# Side-chain preferences of an antibody Fv directed at glutathione peroxidase

The target is glutathione peroxidase, represented here by a sequence that may be a single domain of the protein.

Target sequence: MSDTPPDRLSSDPRSPFHNAEAMDRGVGIRFNGVERDNVEEYCISEGWVRVPVGKSKDRRGNPMTMKVKGTVEAWFRSPSAE

Starting Fv: VH: QVQLQESGPGLVKPSETLSLTCTVSGFSMSDYALHWVRQAPGKGLEWLGVIFDPGVIMYNTPFTSRLTISVDTSKNQFSLKLSSVTAADTAVYYCARLGKPAFDHWGQGTLVTVSS VL: EIVLTQSPDFQSVTPKEKVTITCRASQSVGDLLHWYQQKPDQSPKLLIKHADSLESGIPSRFSGSGSGTDFTLTINSLEAEDAATYYCQQGDNLPVTFGQGTKLEIK

Computed backbone of the complex, before any changes:
Amino acid sequence: MSDTPPDRLSSDPRSPFHNAEAMDRGVGIRFNGVERDNVEEYCISEGWVRVPVGKSKDRRGNPMTMKVKGTVEAWFRSPSAE
Amino acid sequence: QVQLQESGPGLVKPSETLSLTCTVSGFSMSDYALHWVRQAPGKGLEWLGVIFDPGVIMYNTPFTSRLTISVDTSKNQFSLKLSSVTAADTAVYYCARLGKPAFDHWGQGTLVTVSS
Amino acid sequence: EIVLTQSPDFQSVTPKEKVTITCRASQSVGDLLHWYQQKPDQSPKLLIKHADSLESGIPSRFSGSGSGTDFTLTINSLEAEDAATYYCQQGDNLPVTFGQGTKLEIK
Repeated sequence: MSDTPPDRLSSDPRSPFHNAEAMDRGVGIRFNGVERDNVEEYCISEGWVRVPVGKSKDRRGNPMTMKVKGTVEAWFRSPSAE
Repeated sequence: QVQLQESGPGLVKPSETLSLTCTVSGFSMSDYALHWVRQAPGKGLEWLGVIFDPGVIMYNTPFTSRLTISVDTSKNQFSLKLSSVTAADTAVYYCARLGKPAFDHWGQGTLVTVSS
Repeated sequence: EIVLTQSPDFQSVTPKEKVTITCRASQSVGDLLHWYQQKPDQSPKLLIKHADSLESGIPSRFSGSGSGTDFTLTINSLEAEDAATYYCQQGDNLPVTFGQGTKLEIK
């Protein structure tokens, strides 16, 4: 098990990219060199983040988000329990 | 009553900076993503960039070195500066609000001509 | 960047005809594809959001369909006031992109 966050991670529990262990440890995200704390999903290898865009909602009542391409870095905020 | 209104000089000389302001009313700027879009005469719509809470600014790739978008929430305004303009920057410039989930409100647009 | 390709670029139509305009995205945008009408010297006006949801105040002769990459705007029984340029726009990815436009004229 790597001590780095997954390549792709979603905060949405319904997503196949959700990871409860990673969420429990906390994940810091830097996008294009700037740390962000409102990222709903990211992918390092594909180079994007998905972020809420204002307070608008989509058709199903979830926050409206947009995918933004760029350089993504991620790290765990707390060490592994082991 | 949601309203957006562009203002600024209609004529700009080549190599100078184009500067526009969008004044908004009827909604809180912190609740919506606010965009700049332009349209050269006889041409299609071209997206320039966006600003949204918490102060995230993104520019369309061709403009990253020349475009600055800023906001003054105390004045209900957001602004555009485009440096080093050429005749190719002649266009009608629109400000627009991203609503649910489309551009539901646009300014009336302002023509900026780049000419000697 | 997601490229939106509209078809046709231009169409001359007779009133009361059915008009179909297509928009193809270079990659999936889900249902985050929107349609605008623009008349000369006016701002764009939102017609359809979420591919198929009619904006309030827009006549019911306008409809939209599609998801993913292939989308259609339909005008049932065209009226003279519908002469305009129509644009699709995707809102799933930044940068926001528009189709190149479809100009409708009345014969």

The site comprises two strand segments, Arg50 to Pro52 and Thr65 to Lys69, with the loop residues Arg36, Asn38, Val53 to Lys57 and Met64. It mixes valines and methionines with basic side chains. Binder residues are labelled VH or VL throughout, and unlabelled residues belong to the target. Numbering is sequential along each chain and follows no antibody scheme.

Each trial mutates the current lead, initially the starting Fv, and is compared with it. All structures and outcomes are computed predictions, untested by experiment.

## Trial 1: VH A33I/V56A

VH A33I/V56A ranks about level with the starting Fv and is not kept. In CDR-H1, VH Ala33 rests against Val53, and the larger isoleucine also reaches Gly54. VH position 56, in CDR-H2, only grazes Arg36 as either valine or alanine. Meanwhile VH Asp31 loses its packing and backbone hydrogen bond with Lys55, which may offset the added contact.

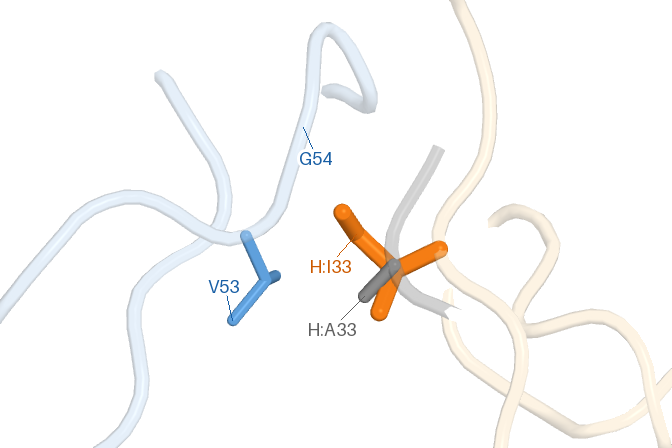
VH A33I beside Val53 and Gly54, with the old side chain in gray, the new one in orange and target residues in blue. Here and below, any dashes link polar atoms that lie close in one sampled model; the discussion ignores those that don't recur across predictions.

## Trial 2: VL D52G/D92K

With VL D52G/D92K, the design scores far below the current lead. VL Asp52 in CDR-L2 forms a salt bridge with Arg59, while VL Asp92 in CDR-L3 pairs with Arg50 and shares a backbone hydrogen bond with Lys67. The variant cannot be placed reliably on the target. Removing both acids and putting a positive charge near Arg50 probably spoils the charge match, although the effects of the two mutations cannot be separated.

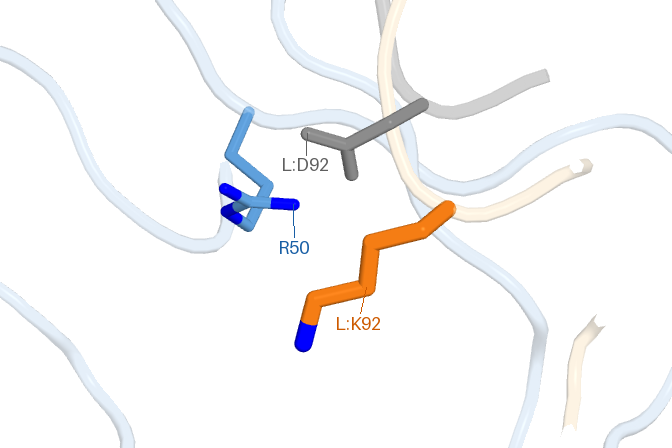
VL D92K next to the target's Arg50.

## Trial 3: VH M58N and VL G91D

Combining VH M58N with VL G91D gives a variant that ranks worse. In the current lead, VH Met58 of CDR-H2 lies against Phe31 and Val68, and VL Gly91 of CDR-L3 skims Met64, Thr65 and Met66. Both mutations bring polar groups toward largely nonpolar surface. That is a plausible cost, but the variant's pose is too uncertain to confirm it.

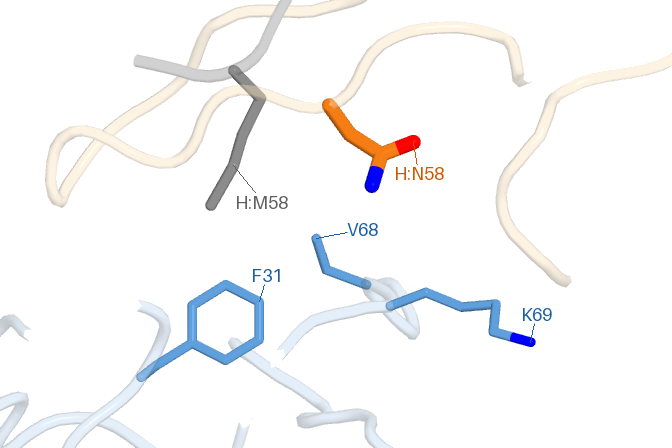
VH M58N with target residues Phe31, Val68 and Lys69.

## Trial 4: VH M58N

VH M58N alone scores below the current lead, and again no dependable pose emerges. This mutation is therefore enough to cause a decline without VL G91D. Asparagine is shorter and more polar than methionine, and presumably cannot reproduce its hydrophobic contact with Phe31 and Val68.

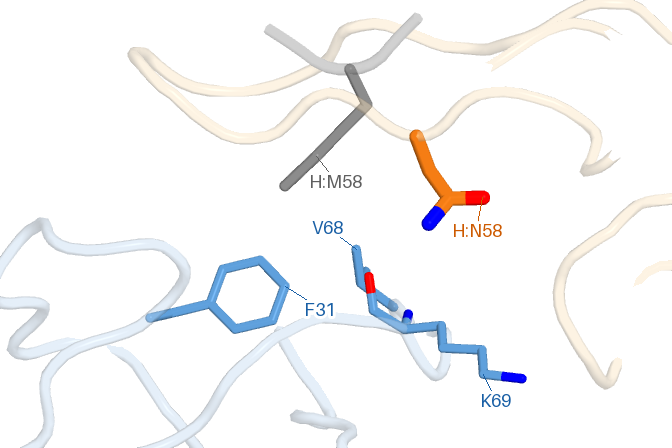
The single mutation VH M58N near Phe31, Val68 and Lys69.

## Trial 5: VH L98Y

VH L98Y leaves the ranking essentially unchanged, so the current lead stays. Leucine at this CDR-H3 position contacts Val53 and Met64, whereas tyrosine contacts Met64 and Met66. Packing is lost between VH Asp31 and Lys55, and between VL Leu94 and Val68. The ring seems to be accommodated by redistributing contacts, with no net benefit.

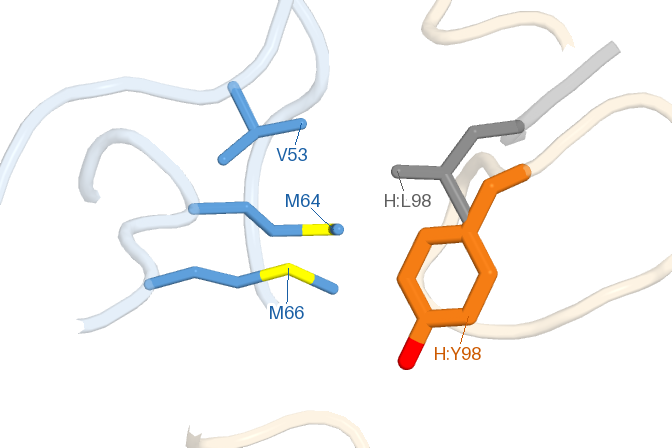
VH L98Y among the target's Val53, Met64 and Met66.

## Trial 6: VH P101N

VH P101N ranks better and becomes the current lead. Proline at this CDR-H3 position sits against Met64. Asparagine preserves that contact and adds a hydrogen bond to the backbone of Thr65, which a proline side chain cannot make and which likely contributes to the gain.

The surrounding interface adjusts as well. VH Asp31 gains a backbone hydrogen bond with Ser56 but gives up its salt bridge with Lys55, and VL Asp31 gains a salt bridge with Arg60. VH Leu98 loses its packing against Val53, and VL His50 loses its hydrogen bond to Arg59.

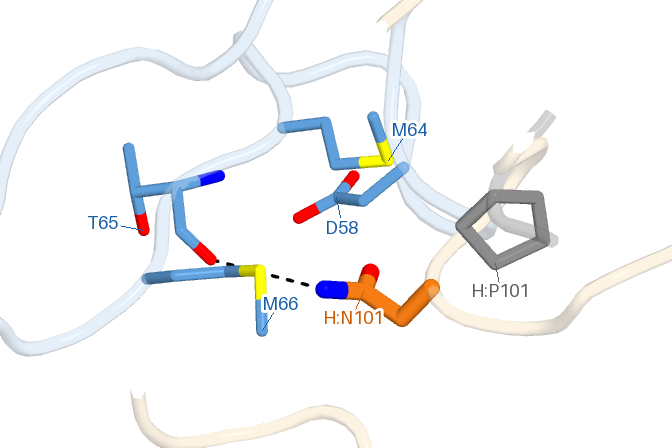
VH P101N with Asp58, Met64, Thr65 and Met66 of the target.

## Trial 7: VH D31E and VL G91W

The pair VH D31E and VL G91W ranks far worse than the current lead. Before mutation, VH Asp31 in CDR-H1 bonds backbone to backbone with Lys55 and Ser56, and VL Gly91 is in marginal contact with Met66. Afterwards the model finds no trustworthy placement. Glutamate keeps the charge, whereas tryptophan adds great bulk, so crowding at VL position 91 is a reasonable but unproven explanation.

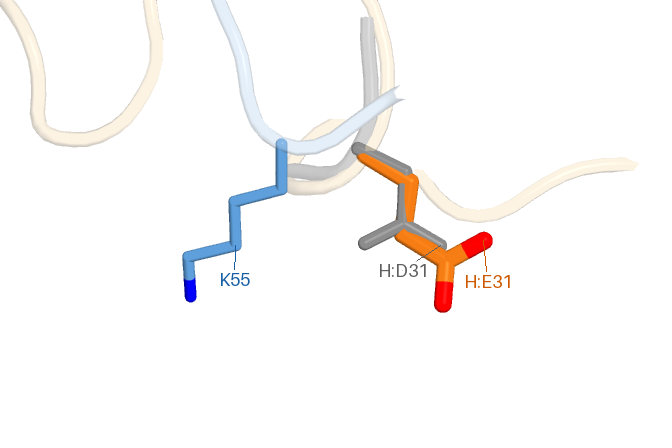
VH D31E near Lys55, with the variant laid onto the earlier design's pose.

## Trial 8: VH L98K and VL L94I

VH L98K together with VL L94I scores far below the current lead. VH Leu98 contacts Met64, while VL Leu94 in CDR-L3 lies against Met66 and Val68 and shares a backbone hydrogen bond with Lys67. The variant's pose is too doubtful for its contacts to be read. A charge in a hydrophobic patch could be responsible, as could a side chain that branches close to the bonded backbone.

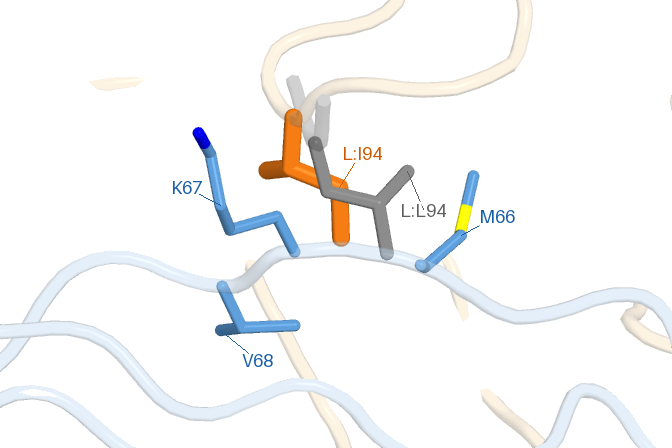
VL L94I alongside target residues Met66, Lys67 and Val68.

## Trial 9: VH F52I

The single mutation VH F52I ranks worse. The ring of VH Phe52 in CDR-H2 covers Val53 and Gly54, but isoleucine makes only glancing contact with Val51, Pro52, Val53 and Val68. Hydrophobic character alone appears insufficient here, and the reach and flat face of phenylalanine probably matter.

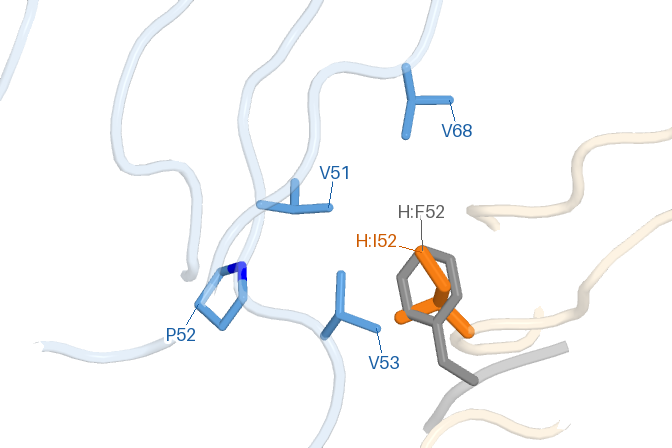
VH F52I with Val51, Pro52, Val53 and Val68, the old binder laid onto the new pose.

## Trial 10: VL D92E/N93E

VL D92E/N93E scores on a par with the current lead and is not carried forward. VL Glu92 retains the aspartate's salt bridge with Arg50 and backbone bond with Lys67, and adds packing against Lys67. Where VL Asn93 simply rests on Lys67, glutamate also forms a salt bridge with it and reaches Lys69. These gains may be cancelled by losses elsewhere, as VH Met58 stops packing against Val68 and VL Asp31 no longer pairs with Arg60.

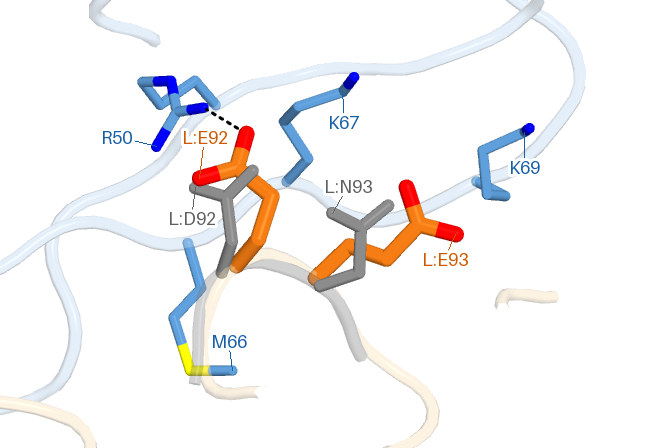
VL D92E/N93E with the target's Arg50, Met66, Lys67 and Lys69.

## Trial 11: VH D31F/G99A

Introducing VH D31F/G99A makes the design rank worse. VH Phe31 lies against Lys55 and Ser56 and keeps the aspartate's backbone bond with Lys55, but not the one with Ser56. In CDR-H3, VH Gly99 brushes Met64, and alanine only brushes Ser56 and Met64. The lost hydrogen bond or the removal of an acid beside a basic loop may explain the decline, though reduced flexibility in CDR-H3 could also contribute.

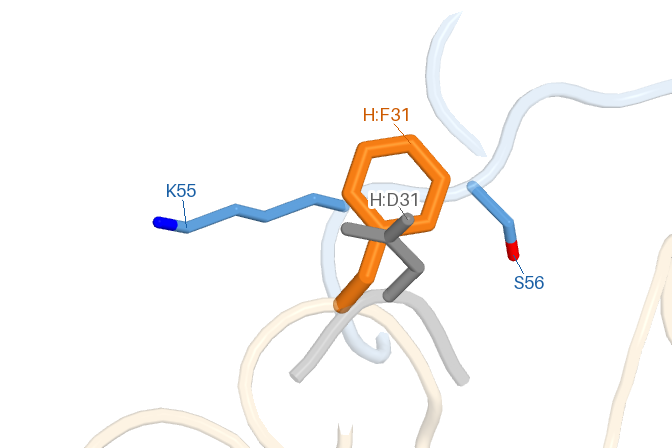
VH D31F beside target residues Lys55 and Ser56.

## Trial 12: VL G91Y/N93T

VL G91Y/N93T ranks far worse. In the current lead, VL Gly91 lightly touches Met66 and VL Asn93 contacts Lys67, while the variant has no well-defined pose. As in trial 7, an aromatic residue at VL position 91 accompanies a large decline. This suggests little room there, although neither trial tests the position alone.

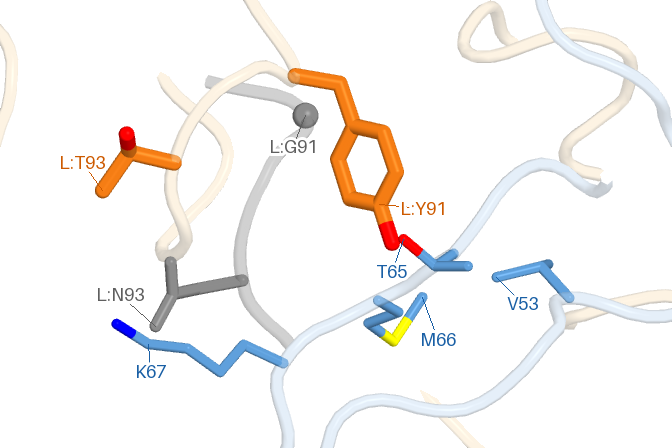
VL G91Y/N93T with Val53, Thr65, Met66 and Lys67 of the target.

## Trial 13: VH M58N/K100L

The VH M58N/K100L variant scores below the current lead. The packing of VH Met58 against Val68 dwindles to a faint contact with asparagine. VH Lys100 in CDR-H3 skirts Lys57, Asp58, Arg59 and Met64, and leucine is similarly peripheral. VH Pro54 gains a backbone hydrogen bond to Arg36, but VL Asp31 loses its salt bridge with Arg60 and VL Asn93 its packing against Lys67. Given trial 4, VH M58N could account for the result, leaving the effect of VH K100L unresolved.

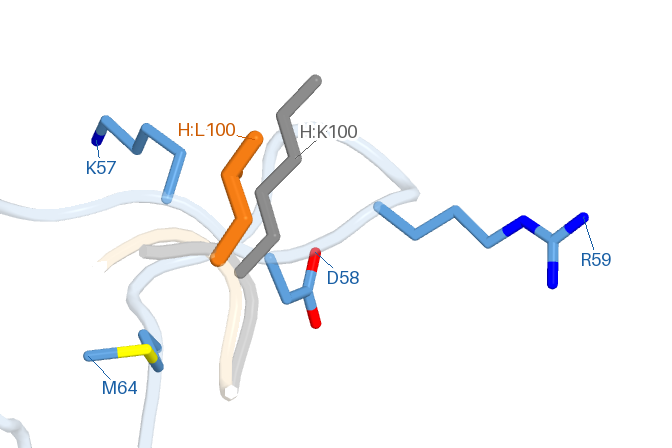
VH K100L near the target's Lys57, Asp58, Arg59 and Met64.

## Trial 14: VH V56L and VL N93E

With VH V56L and VL N93E, the design scores far above the current lead and replaces it. VH Val56 has no consistent contact with the target, whereas the longer leucine reaches Arg36 and Val51. VL Glu93 keeps the asparagine's packing against Lys67 and adds a salt bridge with Lys69.

The pose also shifts. VH Asp31 regains its salt bridge with Lys55 and loses its backbone bond with Ser56, VH Leu98 moves from Met64 to Val53, and VL Asp31 no longer pairs with Arg59. Added hydrophobic contact and a better charge match are both plausible causes. Neither mutation can take sole credit, and VL N93E brings no net gain when paired with VL D92E in trial 10.

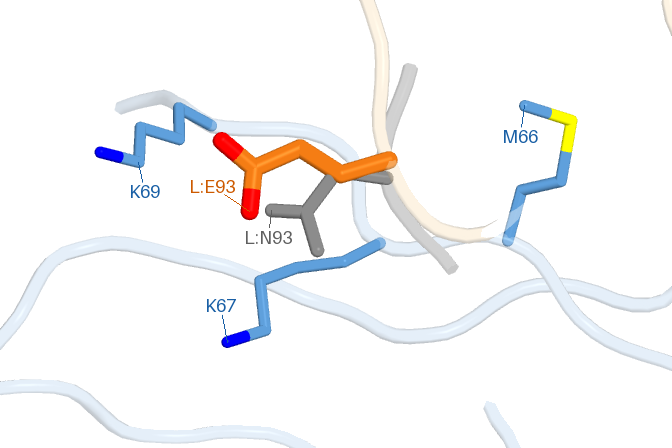
VL N93E with target residues Met66, Lys67 and Lys69.

## Trial 15: VH M58G

VH M58G ranks worse than the current lead. In this pose VH Met58 only grazes Val68, and glycine makes no lasting contact, so the direct loss seems too small to explain the outcome. However, VH Phe52 also loses its packing against Val53, while VL His50 gains contact with Met64. Methionine may help hold the rest of CDR-H2 in position.

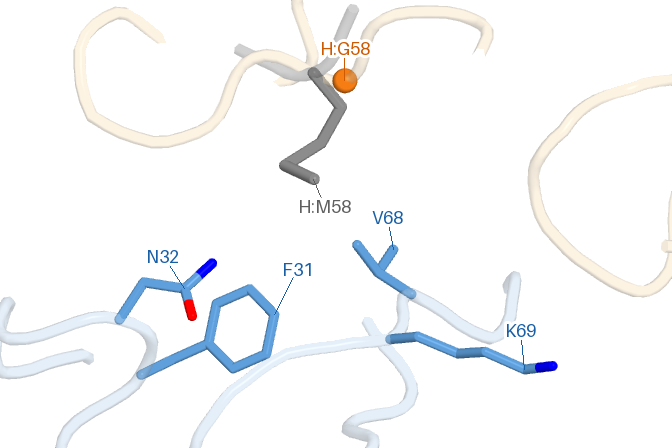
VH M58G near Phe31, Asn32, Val68 and Lys69 of the target.

## Trial 16: VH G55E/G99H

VH G55E/G99H scores above the current lead, and both mutations are carried forward. In CDR-H2, VH Gly55 makes a backbone hydrogen bond to Arg36. With glutamate, the backbone bonds to Asn38 instead, and the residue also packs against it. VH position 99 stays at the edge of Ser56 as either glycine or histidine. The contacts point toward VH G55E, but an effect of histidine on the shape of CDR-H3 cannot be excluded.

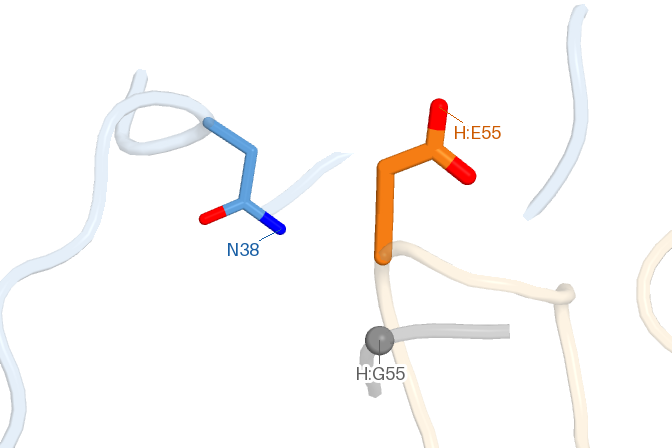
VH G55E beside Asn38, with the old binder laid onto the new pose.

## Trial 17: VH F52I and VL E93W

Pairing VH F52I with VL E93W yields a design that ranks worse. VH Phe52 spans Val53, Gly54 and Lys55, whereas isoleucine contacts Val51 and Val53. VL Trp93 lies against Trp48, Lys67 and Lys69 but lacks the glutamate's salt bridge with Lys69. Elsewhere, VH Asp53 gains a salt bridge with Arg36, VH Leu56 moves from Val53 to Arg36, and VH Glu55 loses its hold on Asn38. The decline agrees with that of VH F52I alone, and the lost charge pair may add to it.

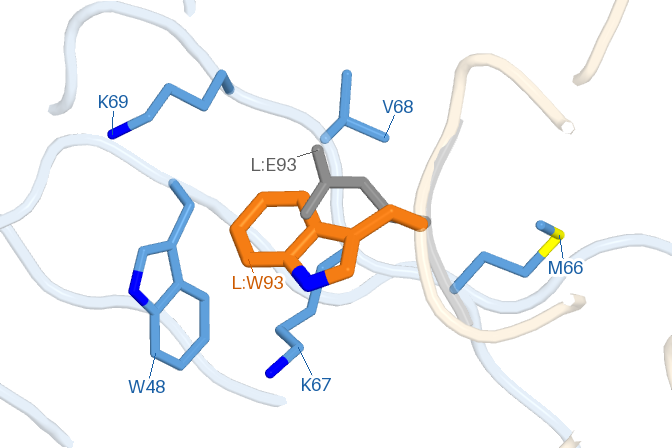
VL E93W with the target's Trp48, Met66, Lys67, Val68 and Lys69.

## VH G55E/V56L/G99H/P101N and VL N93E

The best design overall is the variant from trial 16, which carries VH G55E/V56L/G99H/P101N and VL N93E. It ranks far better than the starting Fv, and its interface is predicted with confidence.

Final Fv: VH: QVQLQESGPGLVKPSETLSLTCTVSGFSMSDYALHWVRQAPGKGLEWLGVIFDPELIMYNTPFTSRLTISVDTSKNQFSLKLSSVTAADTAVYYCARLHKNAFDHWGQGTLVTVSS VL: EIVLTQSPDFQSVTPKEKVTITCRASQSVGDLLHWYQQKPDQSPKLLIKHADSLESGIPSRFSGSGSGTDFTLTINSLEAEDAATYYCQQGDELPVTFGQGTKLEIK

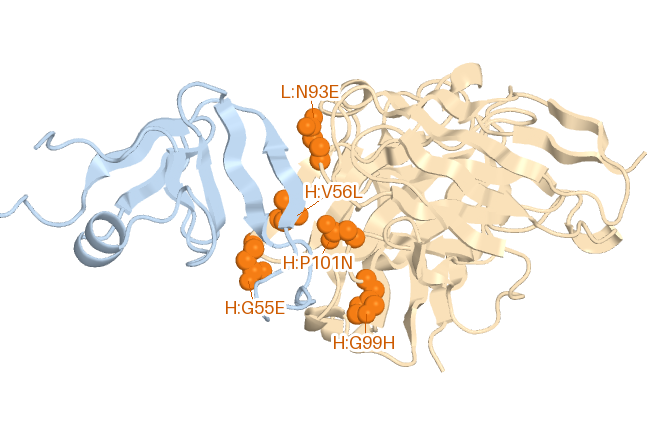
The whole final complex, with the target in pale blue, the binder in pale orange and side chains that differ from the start as orange spheres.

## What the predictions favor

The predictions favor a hydrophobic center bordered by acids. VH Ala33, Phe52, Leu56 and Leu98 gather around the target's Val53, with phenylalanine preferred over isoleucine at VH position 52. VH Met58 contacts Val68, and VL Leu94 covers Met66 and Val68. Around them, VH Asp31 pairs with Lys55, VL Asp92 with Arg50, and VL Glu93 with Lys69.

Hydrogen bonds involving the backbone appear to align these surfaces. VL Asp92 and VL Leu94 bond to the main chain of Lys67, VH Asp31 to that of Lys55, and the backbones of VH Glu55 and VH Lys100 engage Asn38 and Ser56, respectively. A small polar side chain that reaches the Thr65 backbone suits VH position 101, where asparagine gives the only gain traced to a single mutation.

The clearest changes to avoid are replacing VH Met58 with a short or polar residue and removing the ring of VH Phe52. Evidence from paired mutations also argues against aromatic bulk at VL position 91, lysine at VH position 98, and removing or reversing the acids that face basic target residues. Extra contact alone is not expected to strengthen binding when it displaces interactions elsewhere.